Researcher: The target is a histidine-containing phosphotransfer (HPt) domain protein from Gammaproteobacteria: MVVHLDALQLKELKEVLEDEFRVLVETYLQDAVLRLGLMRKAYSEGDNDAGRQAAHSLKGASANLGANQLSALCEKVEHNAKAGNLSGCEELIGQVEAEFGHVKRELTQMIA

The starting antibody Fv is: VH: EVQLQQSGPELVKPGASVKMSCKASGYTFTDFTMHWVKQKPGQGLEWIGYIVPENGETKYNEKFKGKATLTSDKSSSTAYMELSSLTSEDSAVYYCARLSVFRYWGQGTLVTVSA VL: DIVMTQSPATLSVTPGDRVSLSCRASQSVFNSLHWYRQKSHESPRLLIKYALFRNSGIPSRFSGSGSGSDFTLSINSVEPEDVGVYYCQNTLYNTITFGSGTKLEIK

This is the structural model for those sequences.
């Protein structure tokens, strides 16, 4: 079974943040779209450091929300960019984008 | 109102074990993790670990593996911590706290290890 | 392990002063940083959660700022009741570390 979001982690986050949970989720989703765009731009320009930074940021934000598979994919992009191999990451970036689609759908349902 | 009521102070000898409790009320005990924190007199806070009461899963700070054992009892809404092979370094106040962001703390259990 | 470094170790102030307490992480913790105050002989009290959000019941003179690896707790007008030790806490990846604390004293 593919788990896109950690249910316990999200339940605890929701309990801690109360009314601010919606704000955190909305900010995360908006920032994630931005980071994915930066990751694609870095890929097209061969800018490994920009790609590394975008992947690093999305990795951490996703982990905080219990999006562990998305975080793990971002870590792979980050590792490749550190090694100067962002140019080889087109398929991996596509996987990041697809997993974000799942995460976005589930989070949007939680705050509907 | 969420409340975490801890067991009373313990005076124990080196080499012994002690088991303390944290009784939860005001929420569904199995919904959230329970954490434990150590504070030696006049010193800072050290995280010991947590237990997930729903299924009994635990995670420990490496420093406390082999020292602390976390358990819980769903039927009494109580979390437990046992400390083994006590030394003077184990003399401290021990807190339970709900969730990883500690909005709710127990009042602390003082453990004094004395020869 | 992520090491949390707080500075200064002790801060002596006059009531009404604006103060800032620093917490630095050895690596990015993103927004998984929380602040507590502990008064003598009491359990710690949560002040700020996720770097920016005041916990319910916390006076508006307390505010948090920062992200990544550098964080600040600000008190815009210190009151005598604010005496205590302030701790930052990292919770990233469900592994908890605390800073060593900043003691706030009134002159």
């Amino acid at each position: 079974m593919v788990v896109h979001l950690d249910a316990l982690q999200l339940k605890e986050l929701k309990e801690v943040l109360e009314d601010e949970f919606r704000v955190l989720v909305e900010t995360y989703l908006q920032d994630a779209v931005l980071r994915l765009g930066l990751m694609r731009k870095a890929y097209s320009e061969g800018d490994n450091d920009a790609g590394r930074q975008a992947a690093h940021s999305l990795k951490g934000a996703s982990a905080n929300l219990g999006a562990n598979q998305l975080s793990a994919l971002c870590e792979k992009v980050e590792h490749n960019a550190k090694a100067g191999n962002l140019s080889g990451c087109e398929e991996l970036i596509g996987q990041v984008e697809a997993e974000f689609g799942h995460v976005k759908r589930e989070l949007t349902q939680m705050i509907a | 109102e969420v409340q975490l009521q801890q067991s009373g102070p313990e005076l124990v000898k080196p080499g012994a074990s002690v088991k303390m409790s944290c009784k939860a009320s005001g929420y569904t005990f199995t919904d959230f993790t329970m954490h434990w924190v150590k504070q030696k007199p006049g010193q800072g806070l050290e995280w010991i670990g947590y237990i997930v009461p729903e299924n009994g899963e635990t995670k420990y700070n490496e420093k406390f593996k082999g020292k602390a054992t976390l358990t819980s009892d769903k039927s009494s809404s109580t979390a437990y911590m046992e400390l083994s092979s006590l030394t003077s370094e184990d003399s401290a106040v021990y807190y339970c706290a709900r969730l990883s962001v500690f909005r709710y703390w127990g009042q602390g259990t003082l453990v004094t290890v004395s020869a | 392990d992520i090491v949390m470094t707080q500075s200064p170790a002790t801060l002596s102030v006059t009531p009404g002063d604006r103060v800032s307490l620093s917490c630095r992480a050895s690596q990015s913790v993103f927004n998984s940083l929380h602040w507590y105050r502990q008064k003598s002989h009491e359990s710690p009290r949560l002040l700020i959660k996720y770097a920016l959000f005041r916990n319910s019941g916390i006076p508006s003179r307390f505010s948090g700022s920062g992200s990544g690896s550098d964080f600040t707790l600000s008190i815009n007008s210190v009151e005598p009741e604010d005496v205590g030790v302030y701790y930052c806490q990292n919770t990233l990846y469900n592994t908890i570390t605390f800073g060593s604390g900043t003691k706030l004293e009134i002159k």

Where do they meet?

Modeller: Mostly on the target's helices. The heavy chain (HC) faces Leu8 and the charged Lys11, Glu12, Glu15 and Glu18. The light chain (LC) covers hydrophobic Leu13, Val16 and Leu17 and reaches across to His56, Gly60, Ala63 and Asn64. Numbering is sequential along each chain, and residues without HC or LC belong to the target. Every structure and outcome here is a computational prediction, not a measurement.

Researcher: What does HC Phe32Arg + LC Ser32Asp do?

Modeller: HC Phe32 lies against Lys11, Glu12 and Glu15, and LC Ser32 hydrogen-bonds to Asn64. The pair is expected to hurt badly. No reliable binding mode emerges, so there are no new contacts to interpret, and either new charge could be responsible.

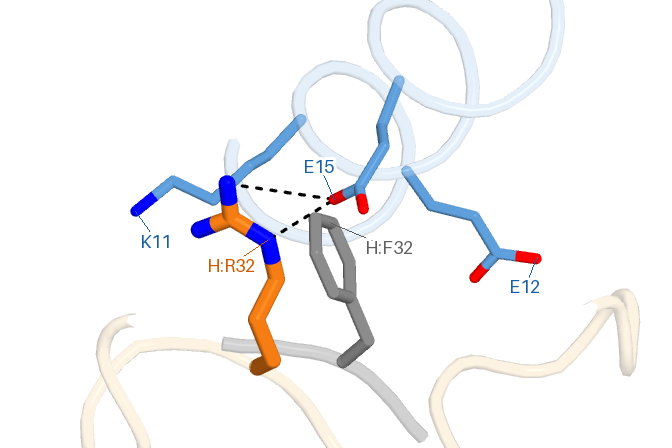
HC Phe32Arg beside Lys11, Glu12 and Glu15, with the old side chain gray, the new one orange and target residues blue. Only one of the repeated predictions is pictured each time, with dashes for its possible hydrogen bonds; only those that persist from model to model count as bonds in the text.

Researcher: And HC Thr33Asn + LC Phe53Lys?

Modeller: HC Thr33 grips Glu12 through backbone and side-chain hydrogen bonds, while LC Phe53 rests on Leu17 and Glu20. This too is expected to hurt greatly, leaving the antibody's placement uncertain. Lysine could in principle pair with Glu20, but may be a poor cover for Leu17.

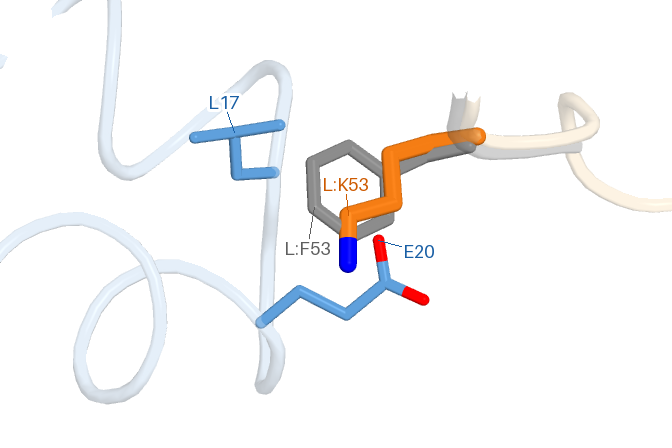
LC Phe53Lys with the target's Leu17 and Glu20.

Researcher: How about HC Arg103Lys + LC Phe30Tyr?

Modeller: HC Arg103 bonds to the Glu15 backbone and forms a salt bridge with Glu18. LC Phe30 sits on His56 and Gly60. These substitutions are expected to help, and the mutant becomes the parent sequence. The lysine keeps only the salt bridge, while the tyrosine contacts Ser57 and Gly60 and hydrogen-bonds to the His56 backbone. Adding a hydroxyl while keeping the ring plausibly explains the gain, though neither change appears alone.

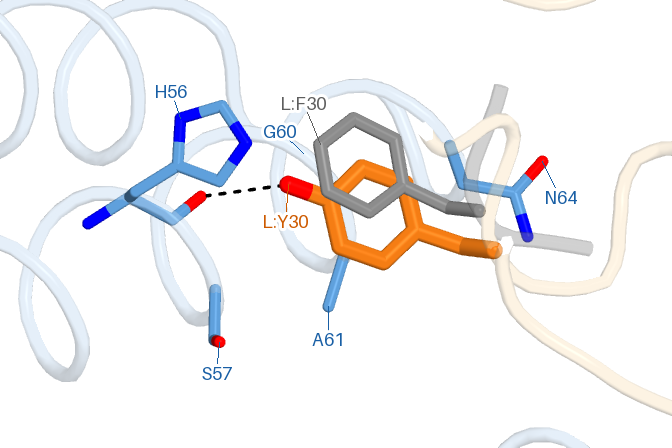
LC Phe30Tyr with His56, Ser57, Gly60, Ala61 and Asn64.

Researcher: What about HC Leu99Phe + HC Ser100Asn?

Modeller: HC Leu99 leans on Glu12 and Glu15, and HC Ser100 only grazes Glu12. Changing both is expected to hurt severely. The complex cannot be modelled with confidence; perhaps the larger side chains crowd this loop against the helix.

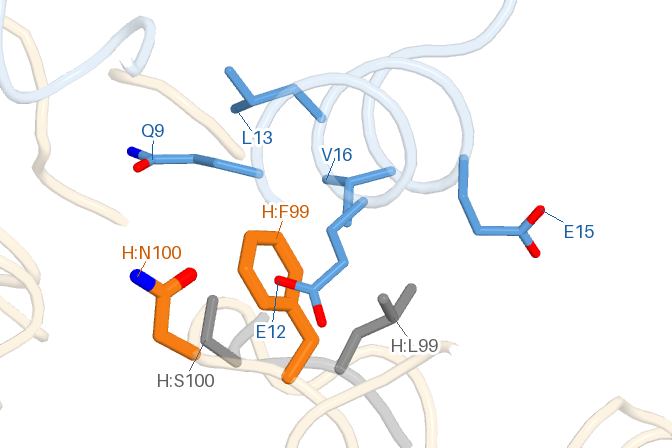
HC Leu99Phe + HC Ser100Asn with Gln9, Glu12, Leu13, Glu15 and Val16.

Researcher: And LC Tyr50Trp + LC Tyr93Leu?

Modeller: LC Tyr50 covers Leu13, Val16 and Leu17, and LC Tyr93 covers Ala63. The mutant is expected to hurt a great deal. Tryptophan keeps those hydrophobic partners and adds Leu24, but leucine hardly reaches Ala63. That lost packing may outweigh the addition, or the bigger ring may fit awkwardly.

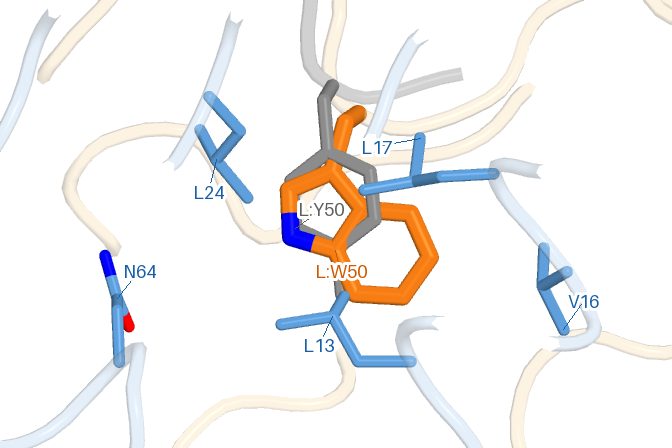
LC Tyr50Trp with Leu13, Val16, Leu17, Leu24 and Asn64.

Researcher: What happens with HC Arg98Thr + LC Asn94Lys?

Modeller: HC Arg98 packs against Glu15 and forms a salt bridge with it, whereas LC Asn94 just brushes Gln9. This is expected to make little difference, so the parent sequence stays. Threonine has no lasting contact, but the lysine pairs with Asp6 and lies along Gln9. HC Ser100 gains a backbone bond to Glu12, HC Lys103 and HC Tyr104 bond to Glu15, and LC Tyr50 leaves Val16. Gains and losses may roughly cancel.

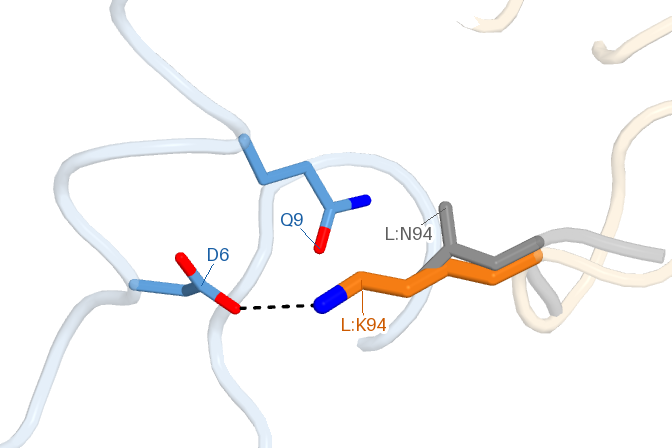
LC Asn94Lys with Asp6 and Gln9.

Researcher: What about HC Phe32Leu + LC Tyr30Arg?

Modeller: These replace the HC ring on Lys11, Glu12 and Glu15 and the LC ring that bonds to His56 and touches Ser57 and Gly60. They are expected to hurt heavily, and no dependable arrangement is found. Both reduced HC packing and a positive charge at LC 30 are possible causes.

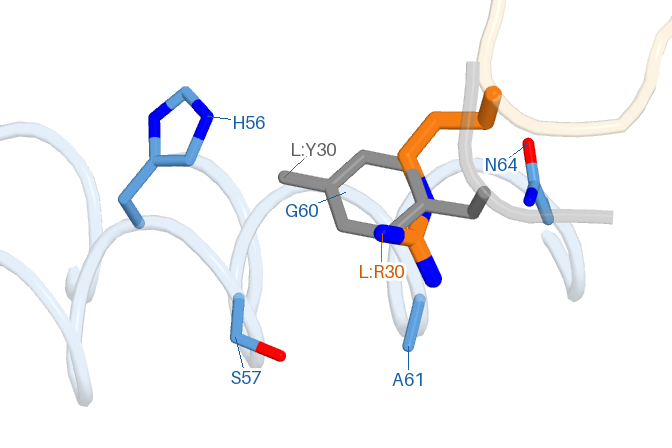
LC Tyr30Arg with His56, Ser57, Gly60, Ala61 and Asn64.

Researcher: Suppose the pair is HC Phe32Leu + LC Ser32Asn.

Modeller: The same HC ring goes, along with the serine bonded to Asn64. Again the change is expected to hurt badly. Leucine keeps Lys11 and Glu12 but misses Glu15, and asparagine still bonds to Asn64. New hydrogen bonds from HC Ser100 to Glu12 and packing of LC Lys49 on Leu17 do not compensate. Leucine may cover too little of the helix, or asparagine may be too bulky.

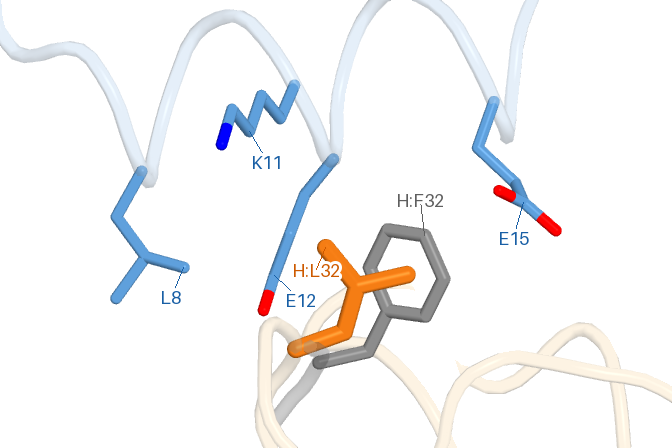
HC Phe32Leu with Leu8, Lys11, Glu12 and Glu15.

Researcher: And HC Leu99Phe + LC Tyr50Phe?

Modeller: HC Leu99 contacts Glu12 and Glu15, and LC Tyr50 contacts Leu13, Val16 and Leu17. Although conservative, the pair is expected to hurt substantially. HC Phe99 trades Glu15 for Leu13 and Val16, and LC Phe50 trades Val16 for Leu24. LC Lys49 gains Leu17, but packing is lost between HC Phe32 and Lys11, HC Arg98 and Glu15, and LC Phe53 and Leu17. This suggests that the new fit displaces its neighbours.

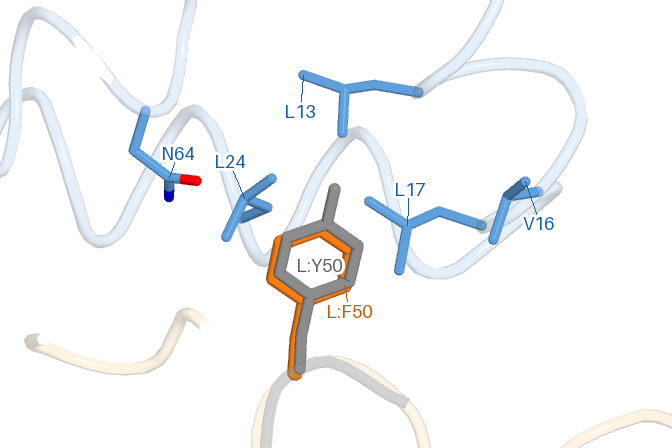
LC Tyr50Phe with Leu13, Val16, Leu17, Leu24 and Asn64.

Researcher: How does HC Phe32Val + HC Arg98Asn fare?

Modeller: Both old residues touch Glu15, the ring also spanning Lys11 and Glu12. Replacing them is expected to hurt. Valine reaches only Glu12, and asparagine makes no persistent contact. HC Ser100 gains bonds to Glu12 and HC Lys103 to the Glu15 backbone, but these apparently cannot replace the packing and salt bridge.

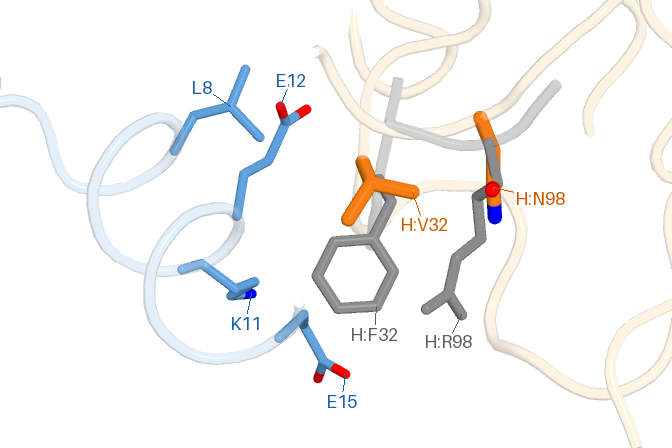
HC Phe32Val + HC Arg98Asn with Leu8, Lys11, Glu12 and Glu15.

Researcher: What of HC Thr33Asn + LC Tyr50Asn?

Modeller: HC Thr33 holds Glu12, and LC Tyr50 lies over Leu13, Val16 and Leu17. The mutant is expected to hurt greatly, with no trustworthy model of the complex. A small polar amide is probably ill suited to that hydrophobic patch, although HC Thr33Asn also featured in an earlier large setback.

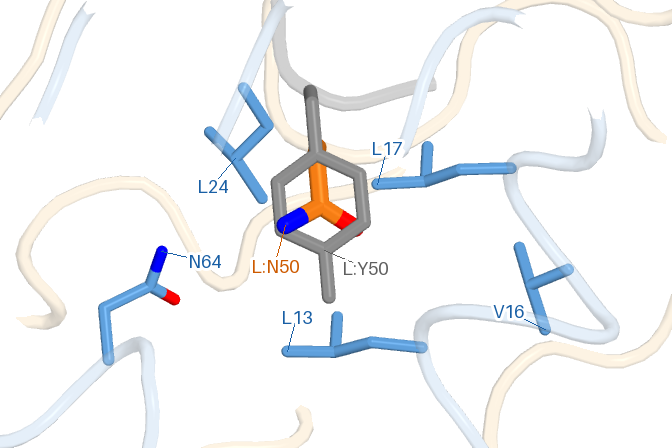
LC Tyr50Asn with Leu13, Val16, Leu17, Leu24 and Asn64.

Researcher: And LC Tyr30Asp + LC Asn94Lys?

Modeller: LC Tyr30 bonds to the His56 backbone and touches Ser57 and Gly60, while LC Asn94 skims Gln9. Together the substitutions are expected to help, and both enter the parent sequence. Aspartate forms a salt bridge with Arg35 and rests on Ala61. Lysine again pairs with Asp6 and packs against Gln9, this time with HC Arg98 intact. Complementary charges are the likely benefit, though the shares cannot be separated.

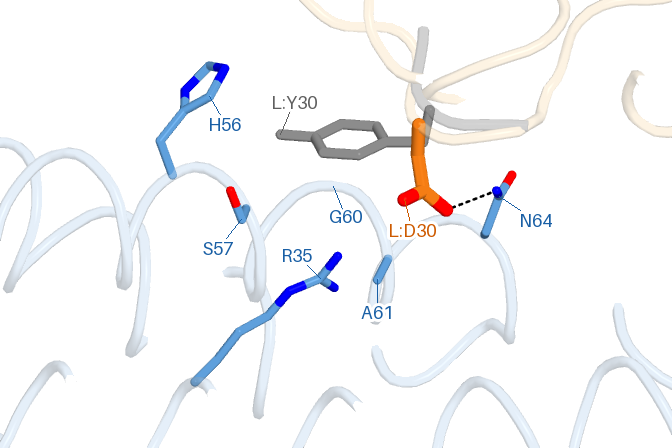
LC Tyr30Asp with Arg35, His56, Ser57, Gly60, Ala61 and Asn64.

Researcher: What about HC Asp31Glu + LC Ser32Thr?

Modeller: HC Asp31 lies against Lys11 in a salt bridge, and LC Ser32 bonds to Asn64. This pair is expected to hurt. Glutamate preserves the bridge, while threonine touches Asn64 without a hydrogen bond. Threonine's extra methyl may crowd the spot, or the longer acid may be less well held.

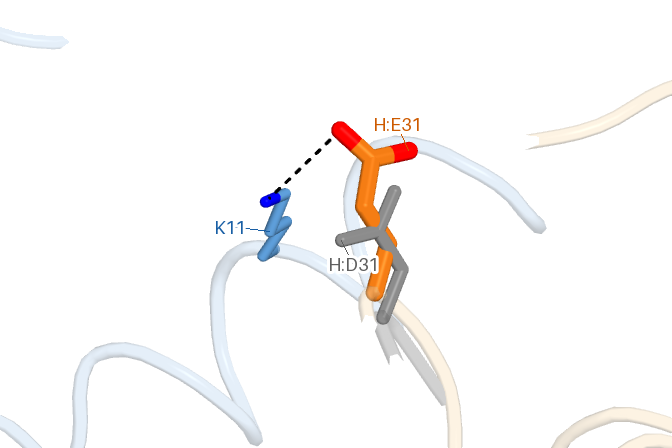
HC Asp31Glu with Lys11.

Researcher: And HC Ser100Leu + LC Ser32Ala?

Modeller: The HC serine has only a glancing contact with Glu12, and the LC serine bonds to Asn64. The mutant is expected to help and becomes the parent sequence. HC Leu100 bonds to Glu12 through its backbone, as serine did in some earlier mutants. LC Ala32 scarcely meets Asn64, but the LC Val29 backbone now bonds to it, and LC Tyr50 loses Val16. A smaller side chain may let the LC loop settle closer, so the serine's bond seems dispensable. The contacts show no clear role for leucine's side chain.

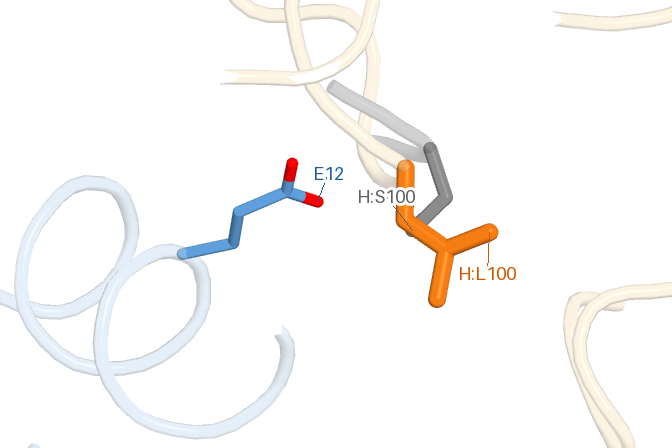
HC Ser100Leu with Glu12.

Researcher: What does HC Thr33Val + LC Val29Asp do?

Modeller: HC Thr33 hydrogen-bonds to Glu12, and LC Val29 supplies that backbone bond to Asn64. The change is expected to hurt badly. HC Val33 keeps the backbone bond and packs on Leu8 and Glu12, but lacks threonine's bonding hydroxyl. LC Asp29 makes no stable contact, LC Asp30 loses a bond it had to Asn64, and LC Tyr50 leaves Leu24. Weaker anchoring at both Glu12 and Asn64 probably explains it.

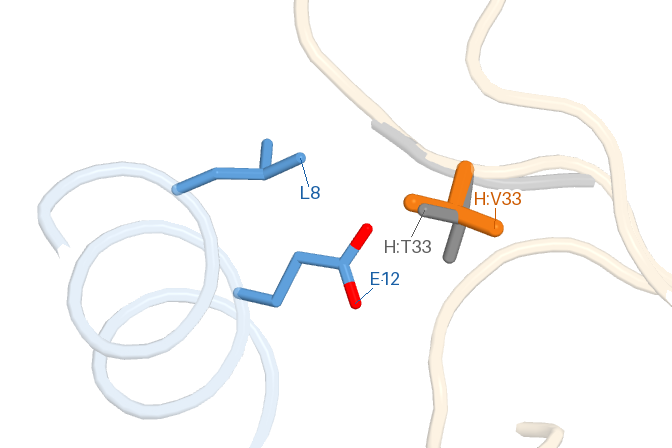
HC Thr33Val with Leu8 and Glu12.

Researcher: How about HC Asp31Trp + LC Tyr93Asp?

Modeller: HC Asp31 pairs with Lys11, and LC Tyr93 rests on Ala63. These substitutions are expected to hurt severely. Tryptophan touches Lys11 but cannot form a salt bridge. Aspartate only brushes Ala63 and Asn64, and LC Leu92 comes away from Gly60. Lost charge pairing and looser packing could both contribute.

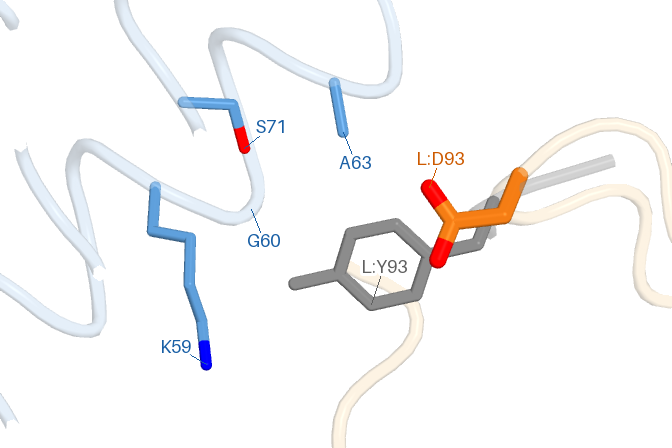
LC Tyr93Asp with Lys59, Gly60, Ala63 and Ser71.

Researcher: And HC Phe32Asn + LC Leu92His?

Modeller: HC Phe32 spans Lys11, Glu12 and Glu15, and LC Leu92 sits on Gly60. The pair is expected to hurt a great deal. Asparagine exchanges the ring's packing for a hydrogen bond to Glu15. Histidine stays on Gly60 and bonds to Asn64, while LC Asp30 loses its own bond there. The new polar contacts seem a poor trade for broad packing.

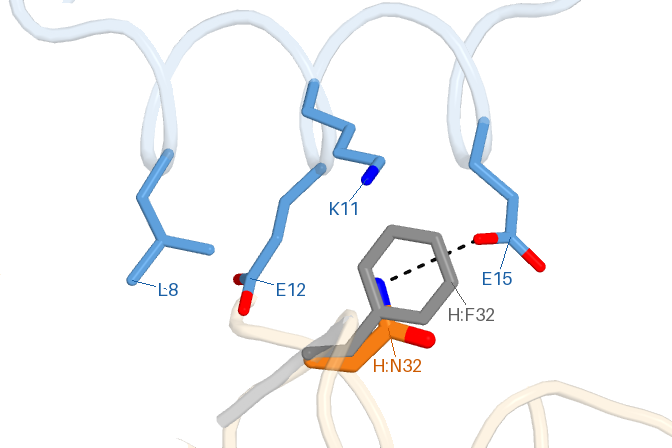
HC Phe32Asn with Leu8, Lys11, Glu12 and Glu15.

Researcher: Which design comes out best?

Modeller: The one carrying HC Ser100Leu + HC Arg103Lys + LC Phe30Asp + LC Ser32Ala + LC Asn94Lys. It is predicted to be far better than the start, with a confidently modelled interface.

Its sequence is: VH: EVQLQQSGPELVKPGASVKMSCKASGYTFTDFTMHWVKQKPGQGLEWIGYIVPENGETKYNEKFKGKATLTSDKSSSTAYMELSSLTSEDSAVYYCARLLVFKYWGQGTLVTVSA VL: DIVMTQSPATLSVTPGDRVSLSCRASQSVDNALHWYRQKSHESPRLLIKYALFRNSGIPSRFSGSGSGSDFTLSINSVEPEDVGVYYCQNTLYKTITFGSGTKLEIK

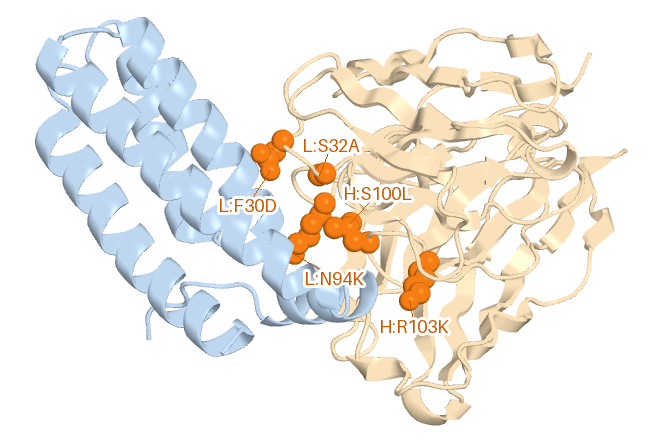
The whole final complex, with the target pale blue, the binder pale orange and side chains that differ from the start as orange spheres.

Researcher: So what does this target want from a binder?

Modeller: The predictions favor matched charges around a well-packed centre. HC Asp31 meets Lys11, HC Arg98 meets Glu15, HC Lys103 meets Glu18 and LC Lys94 meets Asp6. Glu12 suits the hydroxyl of HC Thr33 and backbone bonds from HC Thr33 and HC Leu100.

For packing, they favor phenylalanine at HC 32 across Lys11, Glu12 and Glu15, and leucine at HC 99 against Glu12, Glu15 and Val16. The rings of LC Tyr50 and LC Phe53 cover the patch around Leu17, and LC Tyr93 covers Ala63. Near Asn64, they favor a small residue at LC 32, with hydrogen bonds from the LC Val29 backbone and LC Asp30, whose Arg35 salt bridge is absent from the final model.

They argue against replacing those rings, even conservatively, putting phenylalanine at HC 99, removing the HC Thr33 hydroxyl, enlarging LC 32 or adding an acid at LC 29. Because substitutions came in pairs, the firmest warnings are the recurring ones, especially at HC Phe32, HC Thr33 and LC Tyr50.